The target is the bacterial PTS EIIB type-4 domain-containing protein.

Target sequence: MPLVQVRIDDRLIHGQVVVGWRTTLKPGRIVLCSDEVATSDWQRTIYMSAVPEDLIASVLTIKETIETILSSGDDKERILLLVDSPKSIVRLVEAGVNIPEVNVGGMHFRPGKNQIAPFIFVDEDDINNFRKLYDKGIKLDGRDVPTRQSVDIARELKFDME

Starting minibinder sequence: MSERLRELIRRIRELIKEVDGPMADLVREHVDDLEELLDAIEEGDDEDDEELKRLIQRALKALLKLLPKHSDTGEFREEFEEFVEEEEQ

Predicted structure:
Amino acid sequence: MPLVQVRIDDRLIHGQVVVGWRTTLKPGRIVLCSDEVATSDWQRTIYMSAVPEDLIASVLTIKETIETILSSGDDKERILLLVDSPKSIVRLVEAGVNIPEVNVGGMHFRPGKNQIAPFIFVDEDDINNFRKLYDKGIKLDGRDVPTRQSVDIARELKFDME
Amino acid sequence: MSERLRELIRRIRELIKEVDGPMADLVREHVDDLEELLDAIEEGDDEDDEELKRLIQRALKALLKLLPKHSDTGEFREEFEEFVEEEEQ
């Protein structure tokens, strides 16, 4: 199944995705990849309620996501893949999922996180995981909505100066 | 129809006002997102207004299913269900 976008958003699916990215990317399917949400009935209920009726959506663990992407030889359905953290992307890539570029769409403020863009706050674990992706040649593109000017996350974190 | 959706949002917020915990926190967050979406619809920029209103209605129904059933939610939920069924025809 072709991945039309891989997006980090710690709120997974919400109005920006439904109004902005769905209409721009026109995916056939949305995959919400989160071990926490996939194993919680009430979280699944809340997040699934935000999906339009005419769009196929699944809430999958990391393991289920890997199996789905790597095993679906016949399926040509275009996937918008949503994860809640950079660590999730590292786990997918280490399992052999091909991800040449990541959209960093939302990483909200929490105590201990530092701002690197209006919609992106990071701690040391986030930076370490972003560095792993950068070292593998993966582009890290910061955009919350399709019309925003891109932020080069690797440049903001000064990975290209080390 | 937007006025009814705003009243439903307000009532859900009242019902969870003193409920603590991660589920109540997430419900509040999603109600805020739904209200922002409704605000955008009312500004007239979205060509899919009716589809988005149905999404908001369905999302509110899902949130109501999570609320405690031994409160006033039972009567309120029944009225909301009837409203949703009428709009789907």

All structures and effects of sequence changes described here were predicted by computation rather than measured.

## Trial 1: positions 40, 50 and 55

With A40E/E50P/L55Y, predicted binding came out weaker than for the starting design, which remained the incumbent. On binder helix 3, Leu55 had rested against target Ala50, and the larger tyrosine reached Val18 too. Positions 40 and 50 made no steady contact before or after. However, binder Arg58 lost its hydrogen bond to the target's Val51 backbone, and Leu66 left target Trp42, which may have outweighed the added packing.

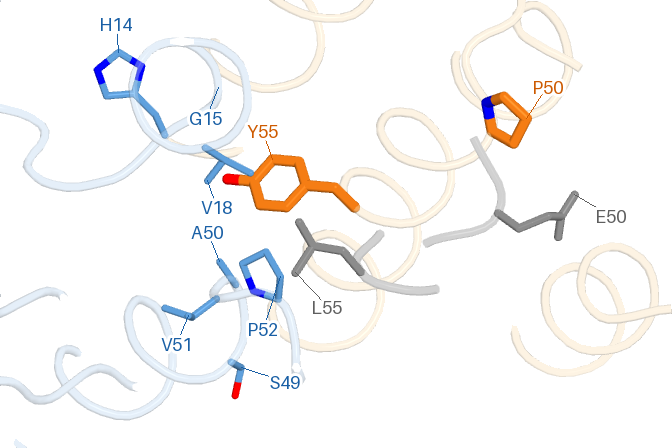
L55Y and E50P, with old side chains in gray, new ones in orange, and target residues including Val18 and Ala50 in blue. Dashes in these pictures mark polar contacts in a single prediction; the text goes by what most predictions agree on, which may be fewer bonds.

## Trial 2: positions 23, 51 and 66

M23E/E51D/L66N in the binder weakened predicted binding. The shorter Asp51 lost the glutamate's salt bridge to target Arg22. Glu23 and Asn66 still lay against target Trp42, with a new backbone hydrogen bond from position 66, but binder Pro22 came off Trp42 and Leu26 off target Ile46. Polar side chains were probably poor partners for this hydrophobic patch.

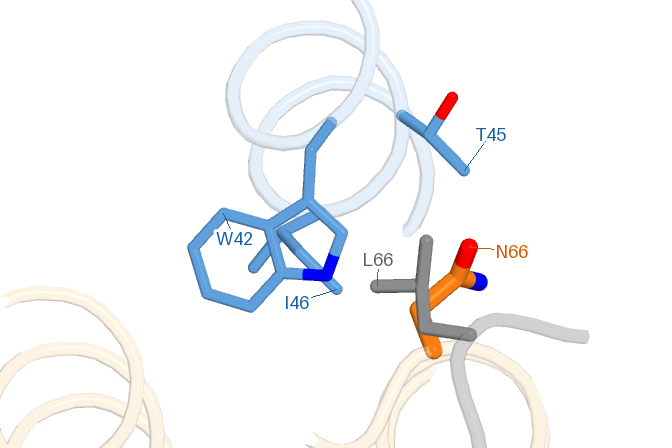
L66N with target Trp42, Thr45 and Ile46.

## Trial 3: positions 55, 58 and 62

With L55F/R58Y/A62T, all on helix 3, modelled binding went down. Phe55 spread from target Ala50 onto Val51 and Pro52, and Thr62 settled against target Thr45 and Ser49. Tyr58, though, replaced neither the arginine's salt bridge to target Glu53 nor its hydrogen bond to the Val51 backbone. The extra packing apparently did not compensate.

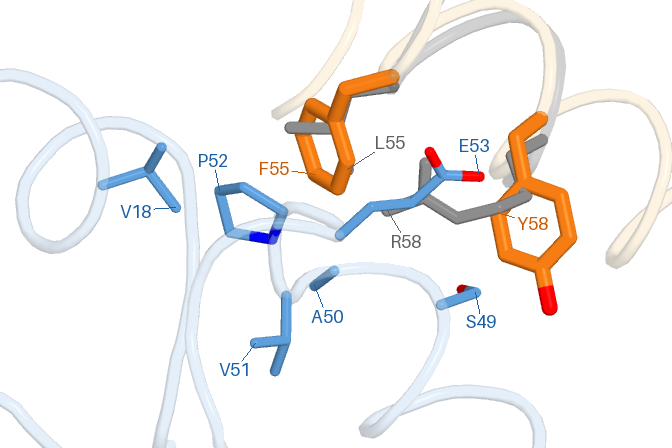
L55F and R58Y with target Val18 and Ser49 through Glu53.

## Trial 4: positions 30, 49 and 55

The H30Q/D49A/L55Y variant's predicted engagement of the target waned. On helix 2, His30 had covered target Ile46 and Tyr47, whereas glutamine kept only Ile46. Tyr55 added target Gly15, binder Leu26 lost target Gln43, and the binder's loop position 49 stayed out of contact. Thinner packing along helix 2 may explain the decline.

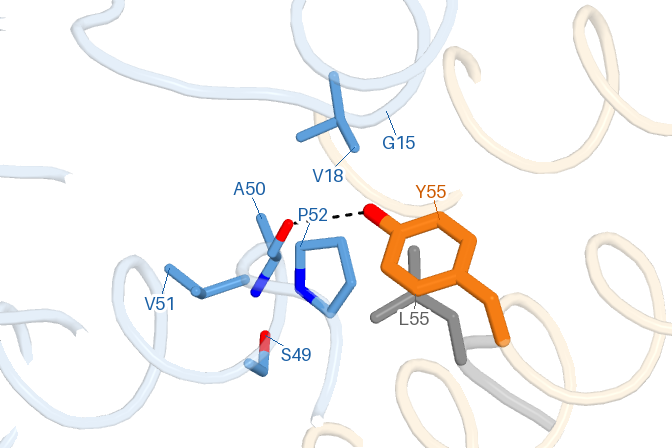
L55Y with target residues including Gly15, Val18 and Ala50.

## Trial 5: positions 22, 23 and 58

P22Y/M23V/R58Y appeared to impair predicted binding severely, and the binder could not be placed reliably. In the incumbent, Pro22 and Met23 lay against target Trp42, while Arg58 paired with target Glu53. Disturbing both sites together may have been too much, although no new contacts could be read to confirm this.

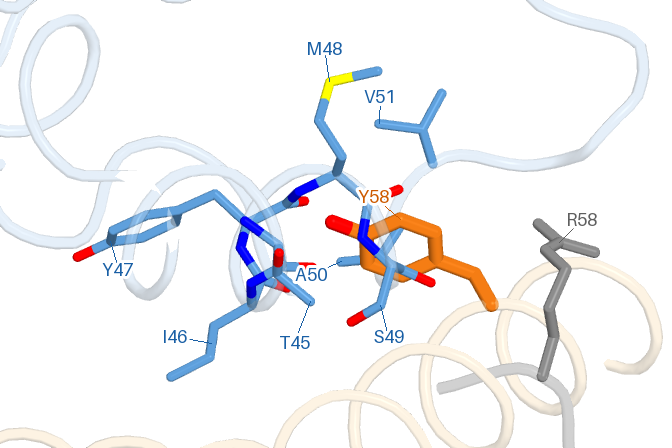
R58Y, with the variant laid onto the earlier design's pose, beside target Thr45 through Val51.

## Trial 6: positions 26, 55 and 58

With L26V/L55R/R58K, computed binding came out far weaker than for the incumbent, with no dependable arrangement of the complex. Leu26 on helix 2 had nestled among target Trp42, Gln43, Ile46 and Tyr47, a site that the shorter valine would probably underfill. Meanwhile, Arg55 brought charge where leucine had met target Ala50, and Lys58 may not have reproduced the arginine's polar contacts.

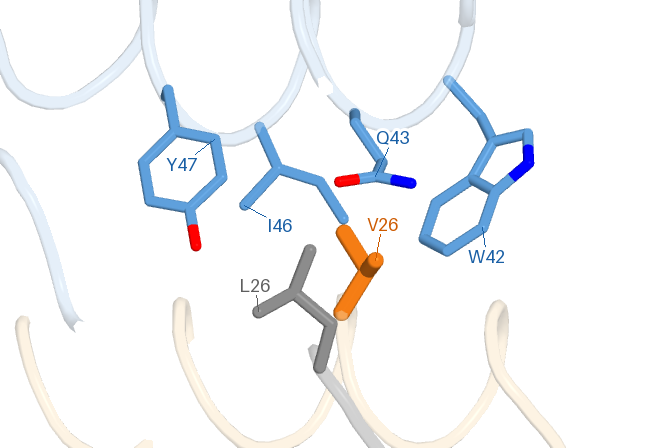
L26V, overlaid on the earlier design's pose, with target Trp42, Gln43, Ile46 and Tyr47.

## Trial 7: positions 26, 55 and 58 again

L26E/L55K/R58A greatly weakened predicted binding and left the binder's position uncertain. In the old arrangement, Glu26 would have pushed a carboxylate against target Trp42 and Ile46, where shedding its water should be costly. Lys55 also replaced a hydrophobic contact with a charge, and Ala58 could not pair with target Glu53, so the blame could not be divided.

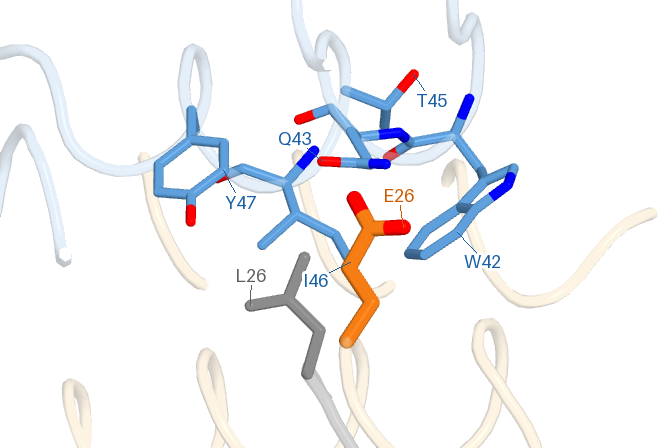
L26E, overlaid on the earlier design's pose, with target residues including Trp42, Ile46 and Tyr47.

## Trial 8: positions 26, 59 and 62

With L26Y/A59V/A62F, modelled binding fell sharply, and no trustworthy pose emerged. Every change added bulk facing the target. Leu26 was already well surrounded, while Ala59 had grazed target Ser49, and Ala62 both Thr45 and Ser49. Crowding against that target helix is a plausible cause.

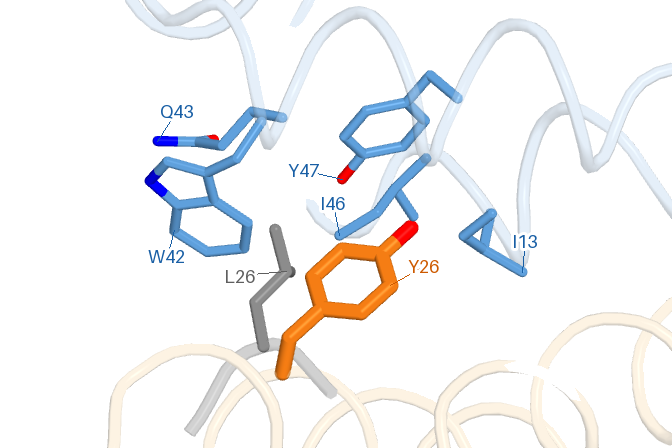
L26Y with target Ile13, Trp42, Gln43, Ile46 and Tyr47.

## Trial 9: positions 23, 29 and 58

For the M23L/E29W/R58N variant, predicted engagement waned drastically, and its placement was unresolved. The changes removed the charges behind the salt bridges from Glu29 to target Arg11 and from Arg58 to target Glu53. That probably mattered more than the conservative exchange at position 23, beside target Trp42.

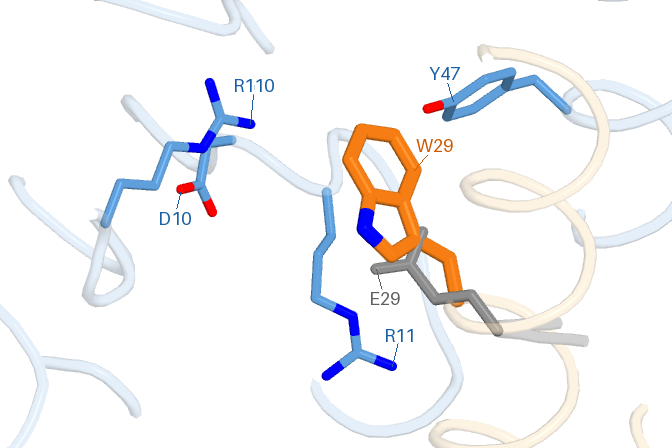
E29W with target Asp10, Arg11, Tyr47 and Arg110.

## Trial 10: positions 30, 55 and 62

H30Q/L55Y/A62K appeared to improve predicted binding, and this design became the incumbent. Gln30 traded the histidine's packing for a hydrogen bond to the target's Ile13 backbone. Tyr55 lay across target Gly15, Ala50 and Pro52 and bonded to the Ala50 backbone. Lys62, reaching much further than alanine, ran along target Ser49 and bonded to the Val51 backbone, while binder Arg58 gave up that bond and its salt bridge. Binder Val27, Leu63 and Leu66 also gained packing.

Trial 4 had included H30Q and L55Y too, so the difference lay in adding A62K, keeping binder Asp49, or both. The contacts point toward the lysine.

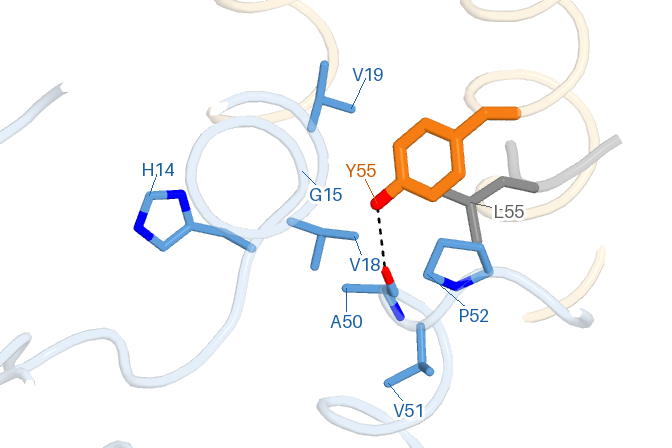
L55Y with target residues including Gly15, Ala50 and Pro52.

## Trial 11: positions 29, 33 and 55

With E29W/D33Y/Y55L, predicted binding came out far weaker than for the new incumbent, and the complex could not be modelled with confidence. Asp33 on helix 2 had formed a salt bridge with target Arg11 and touched His14, with Glu29 just brushing Arg11. Large aromatics may not have fitted this polar corner, and Leu55 lacked the tyrosine's hydrogen-bonding hydroxyl.

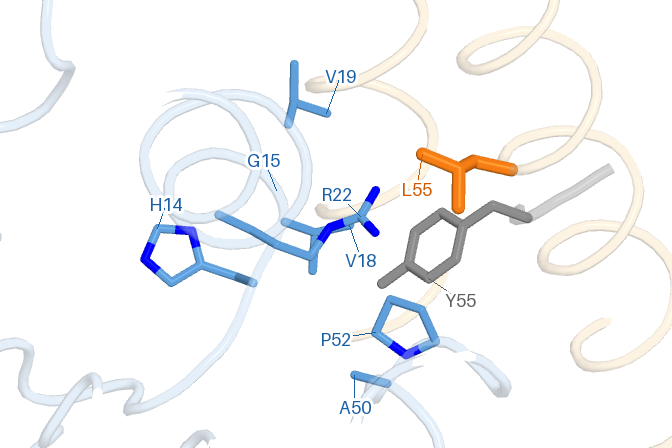
Y55L with target residues including Gly15, Val18, Ala50 and Pro52.

## Trial 12: positions 37, 52 and 55

L37S/L52S/Y55F greatly weakened computed binding. Leu37 on helix 2 and Leu52 on helix 3 had both covered target Val19, and the serines largely withdrew from it. Ser37 did bond to the backbone of target Gly15 and Gln16, but Phe55 lost the hydrogen bond to target Ala50, and Gln30 the one to target Ile13. The new polar contacts seemingly could not repay these losses.

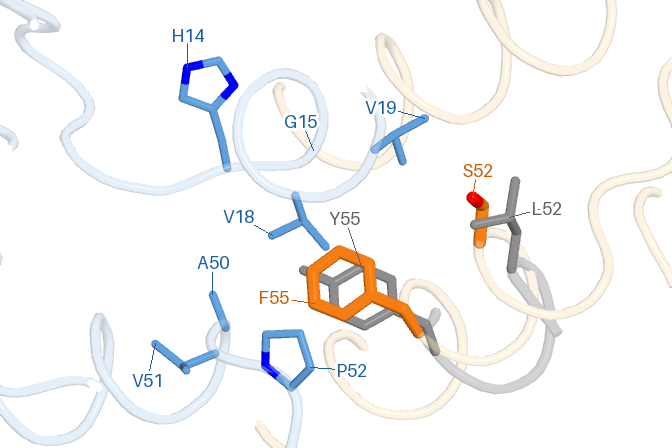
Y55F and L52S with target residues including Val18, Val19, Ala50 and Pro52.

## Trial 13: positions 27, 29 and 63

With V27T/E29R/L63R, predicted binding dropped steeply. Arg29 set a positive charge against target Arg11, presumably a repulsive pairing. Thr27 and Arg63 hardly reached target Ile46 and Ser49, respectively, where valine and leucine had packed. Binder Gln30 again lost its backbone partner, suggesting that the disturbance spread.

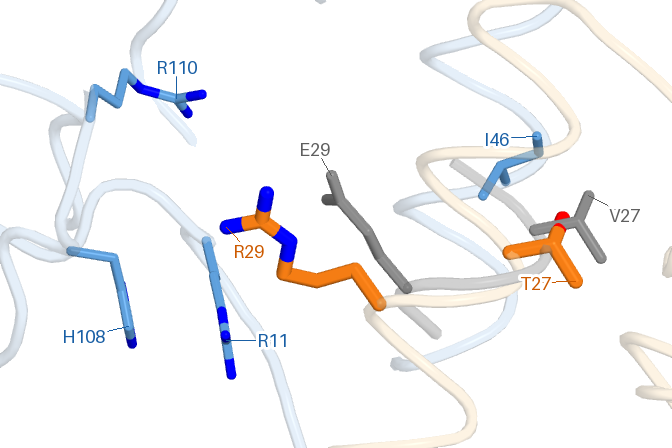
E29R and V27T with target Arg11, Ile46, His108 and Arg110.

## Trial 14: positions 5, 50 and 66

The L5V/E50P/L66F variant's modelled engagement intensified, and all three changes were carried forward. Leu66 on helix 3 had touched target Thr45 and Ile46; phenylalanine kept both and extended to Trp42, a natural partner for an aromatic ring. Binder Leu63 gained target Ile46 as well. Positions 5 and 50 made no steady contact, so Phe66 is the likeliest contributor, though it was not tested alone.

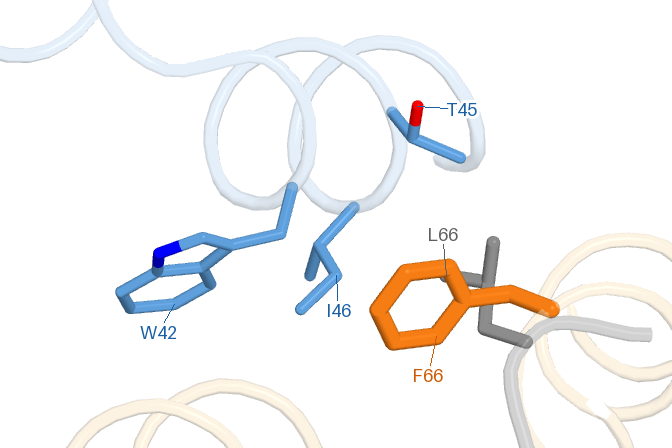
L66F with target Trp42, Thr45 and Ile46.

## Trial 15: positions 21, 33 and 80

G21P/D33S/F80Y appeared to improve predicted binding, and the variant took over as incumbent. Like the aspartate before it, Ser33 hydrogen-bonded to target His14 and to the backbone of Gly15 and Gln16, while positions 21 and 80 stayed off the target. The contacts do not explain the gain. A neutral serine may be cheaper to bury, or the other changes may have steadied the fold.

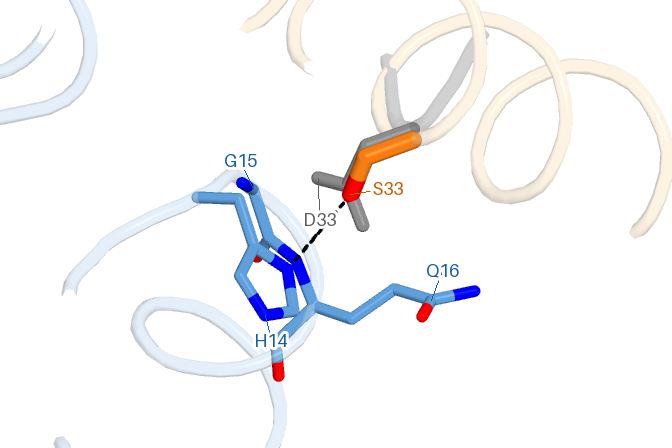
D33S with target His14, Gly15 and Gln16.

## Trial 16: positions 17, 29 and 59

With K17F/E29Q/A59V, computed binding came out weaker than for the incumbent. Gln29 still touched target Arg11 but lacked the complementary charge, and position 17 remained out of contact. Val59 pressed onto target Ser49 and Ala50, while binder Lys62 lost its hydrogen bond and Leu63 its packing. The branched valine may have propped helix 3 away from the target.

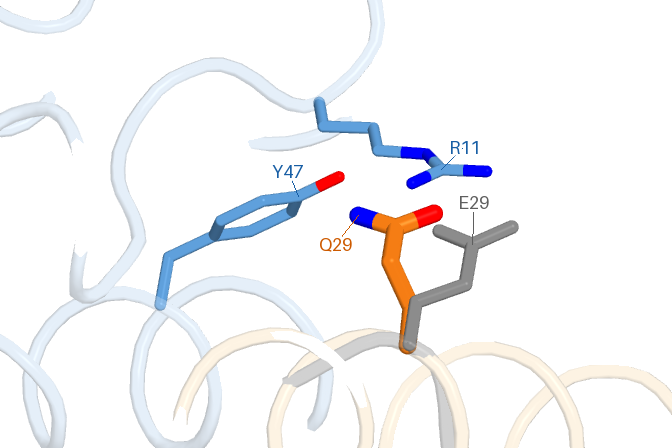
E29Q with target Arg11 and Tyr47.

## Trial 17: positions 27, 37 and 59

V27S/L37V/A59D greatly weakened predicted binding, leaving no reliable model of the contacts. Val27 had lain on target Ile46, and Leu37 across target Gly15, Gln16 and Val19. Smaller side chains probably uncovered both sites, while Asp59 introduced a charge where alanine had skimmed target Ser49.

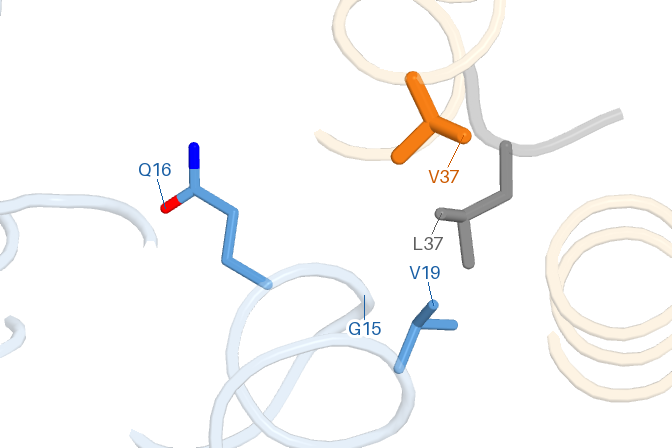
L37V with target Gly15, Gln16 and Val19.

## Trial 18: positions 33, 37 and 52

With S33F/L37F/L52N, modelled binding plunged, and the binder's orientation became uncertain. Phe33 lacked the serine's hydroxyl for bonding to target His14, Gly15 and Gln16, and together with Phe37 it probably crowded that stretch. Asn52 replaced a leucine that by then made only glancing contact with target Val19.

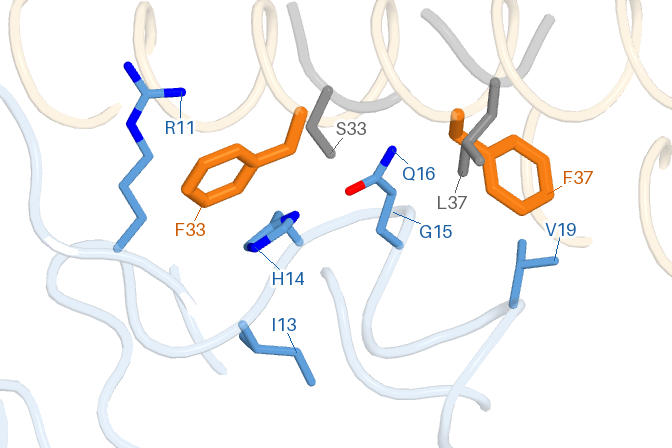
S33F and L37F with target Arg11, Ile13 through Gln16, and Val19.

## The best design and what the target wants

The best design came from trial 15 and carried L5V/G21P/H30Q/D33S/E50P/L55Y/A62K/L66F/F80Y. Its predicted binding was far stronger than the starting design's, and its interface was modelled with confidence.

Final sequence: MSERVRELIRRIRELIKEVDPPMADLVREQVDSLEELLDAIEEGDDEDDPELKRYIQRALKKLLKFLPKHSDTGEFREEYEEFVEEEEQ

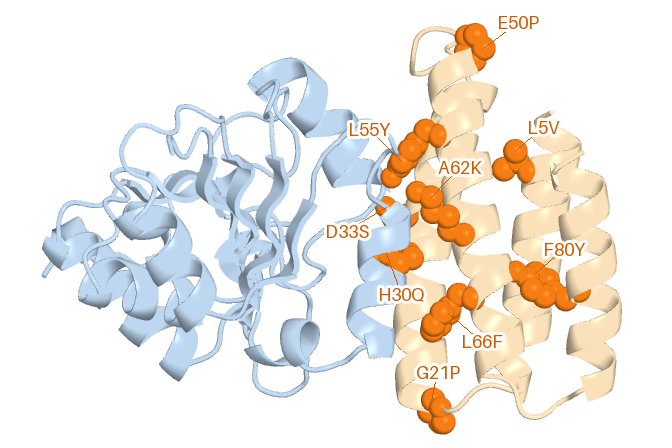
The whole final complex, with the target in pale blue, the binder in pale orange, and side chains that differ from the start as orange spheres.

Because changes always came in groups, the preferences of single positions are inferences. The predictions favor hydrophobic cover over target Trp42 and Ile46, supplied by binder Pro22, Met23, Leu26, Val27, Leu63 and an aromatic Phe66, along with Leu37 over target Val19.

Around that cover, they favor side chains that can hydrogen-bond to the target's backbone: binder Gln30 to Ile13, a small Ser33 to Gly15 and Gln16, Tyr55 to Ala50, and a long Lys62 to Val51. Gln30 and Tyr55 paid off only in designs that also had Lys62. Binder Glu29 beside target Arg11 and Glu36 bonded to target Gln16 complete the polar edge.

The predictions disfavor designs that make the hydrophobic positions polar or charged, resize Leu26 or Leu37, put aromatics at 29 or 33, face target Arg11 with a positive charge, or enlarge binder Ala59.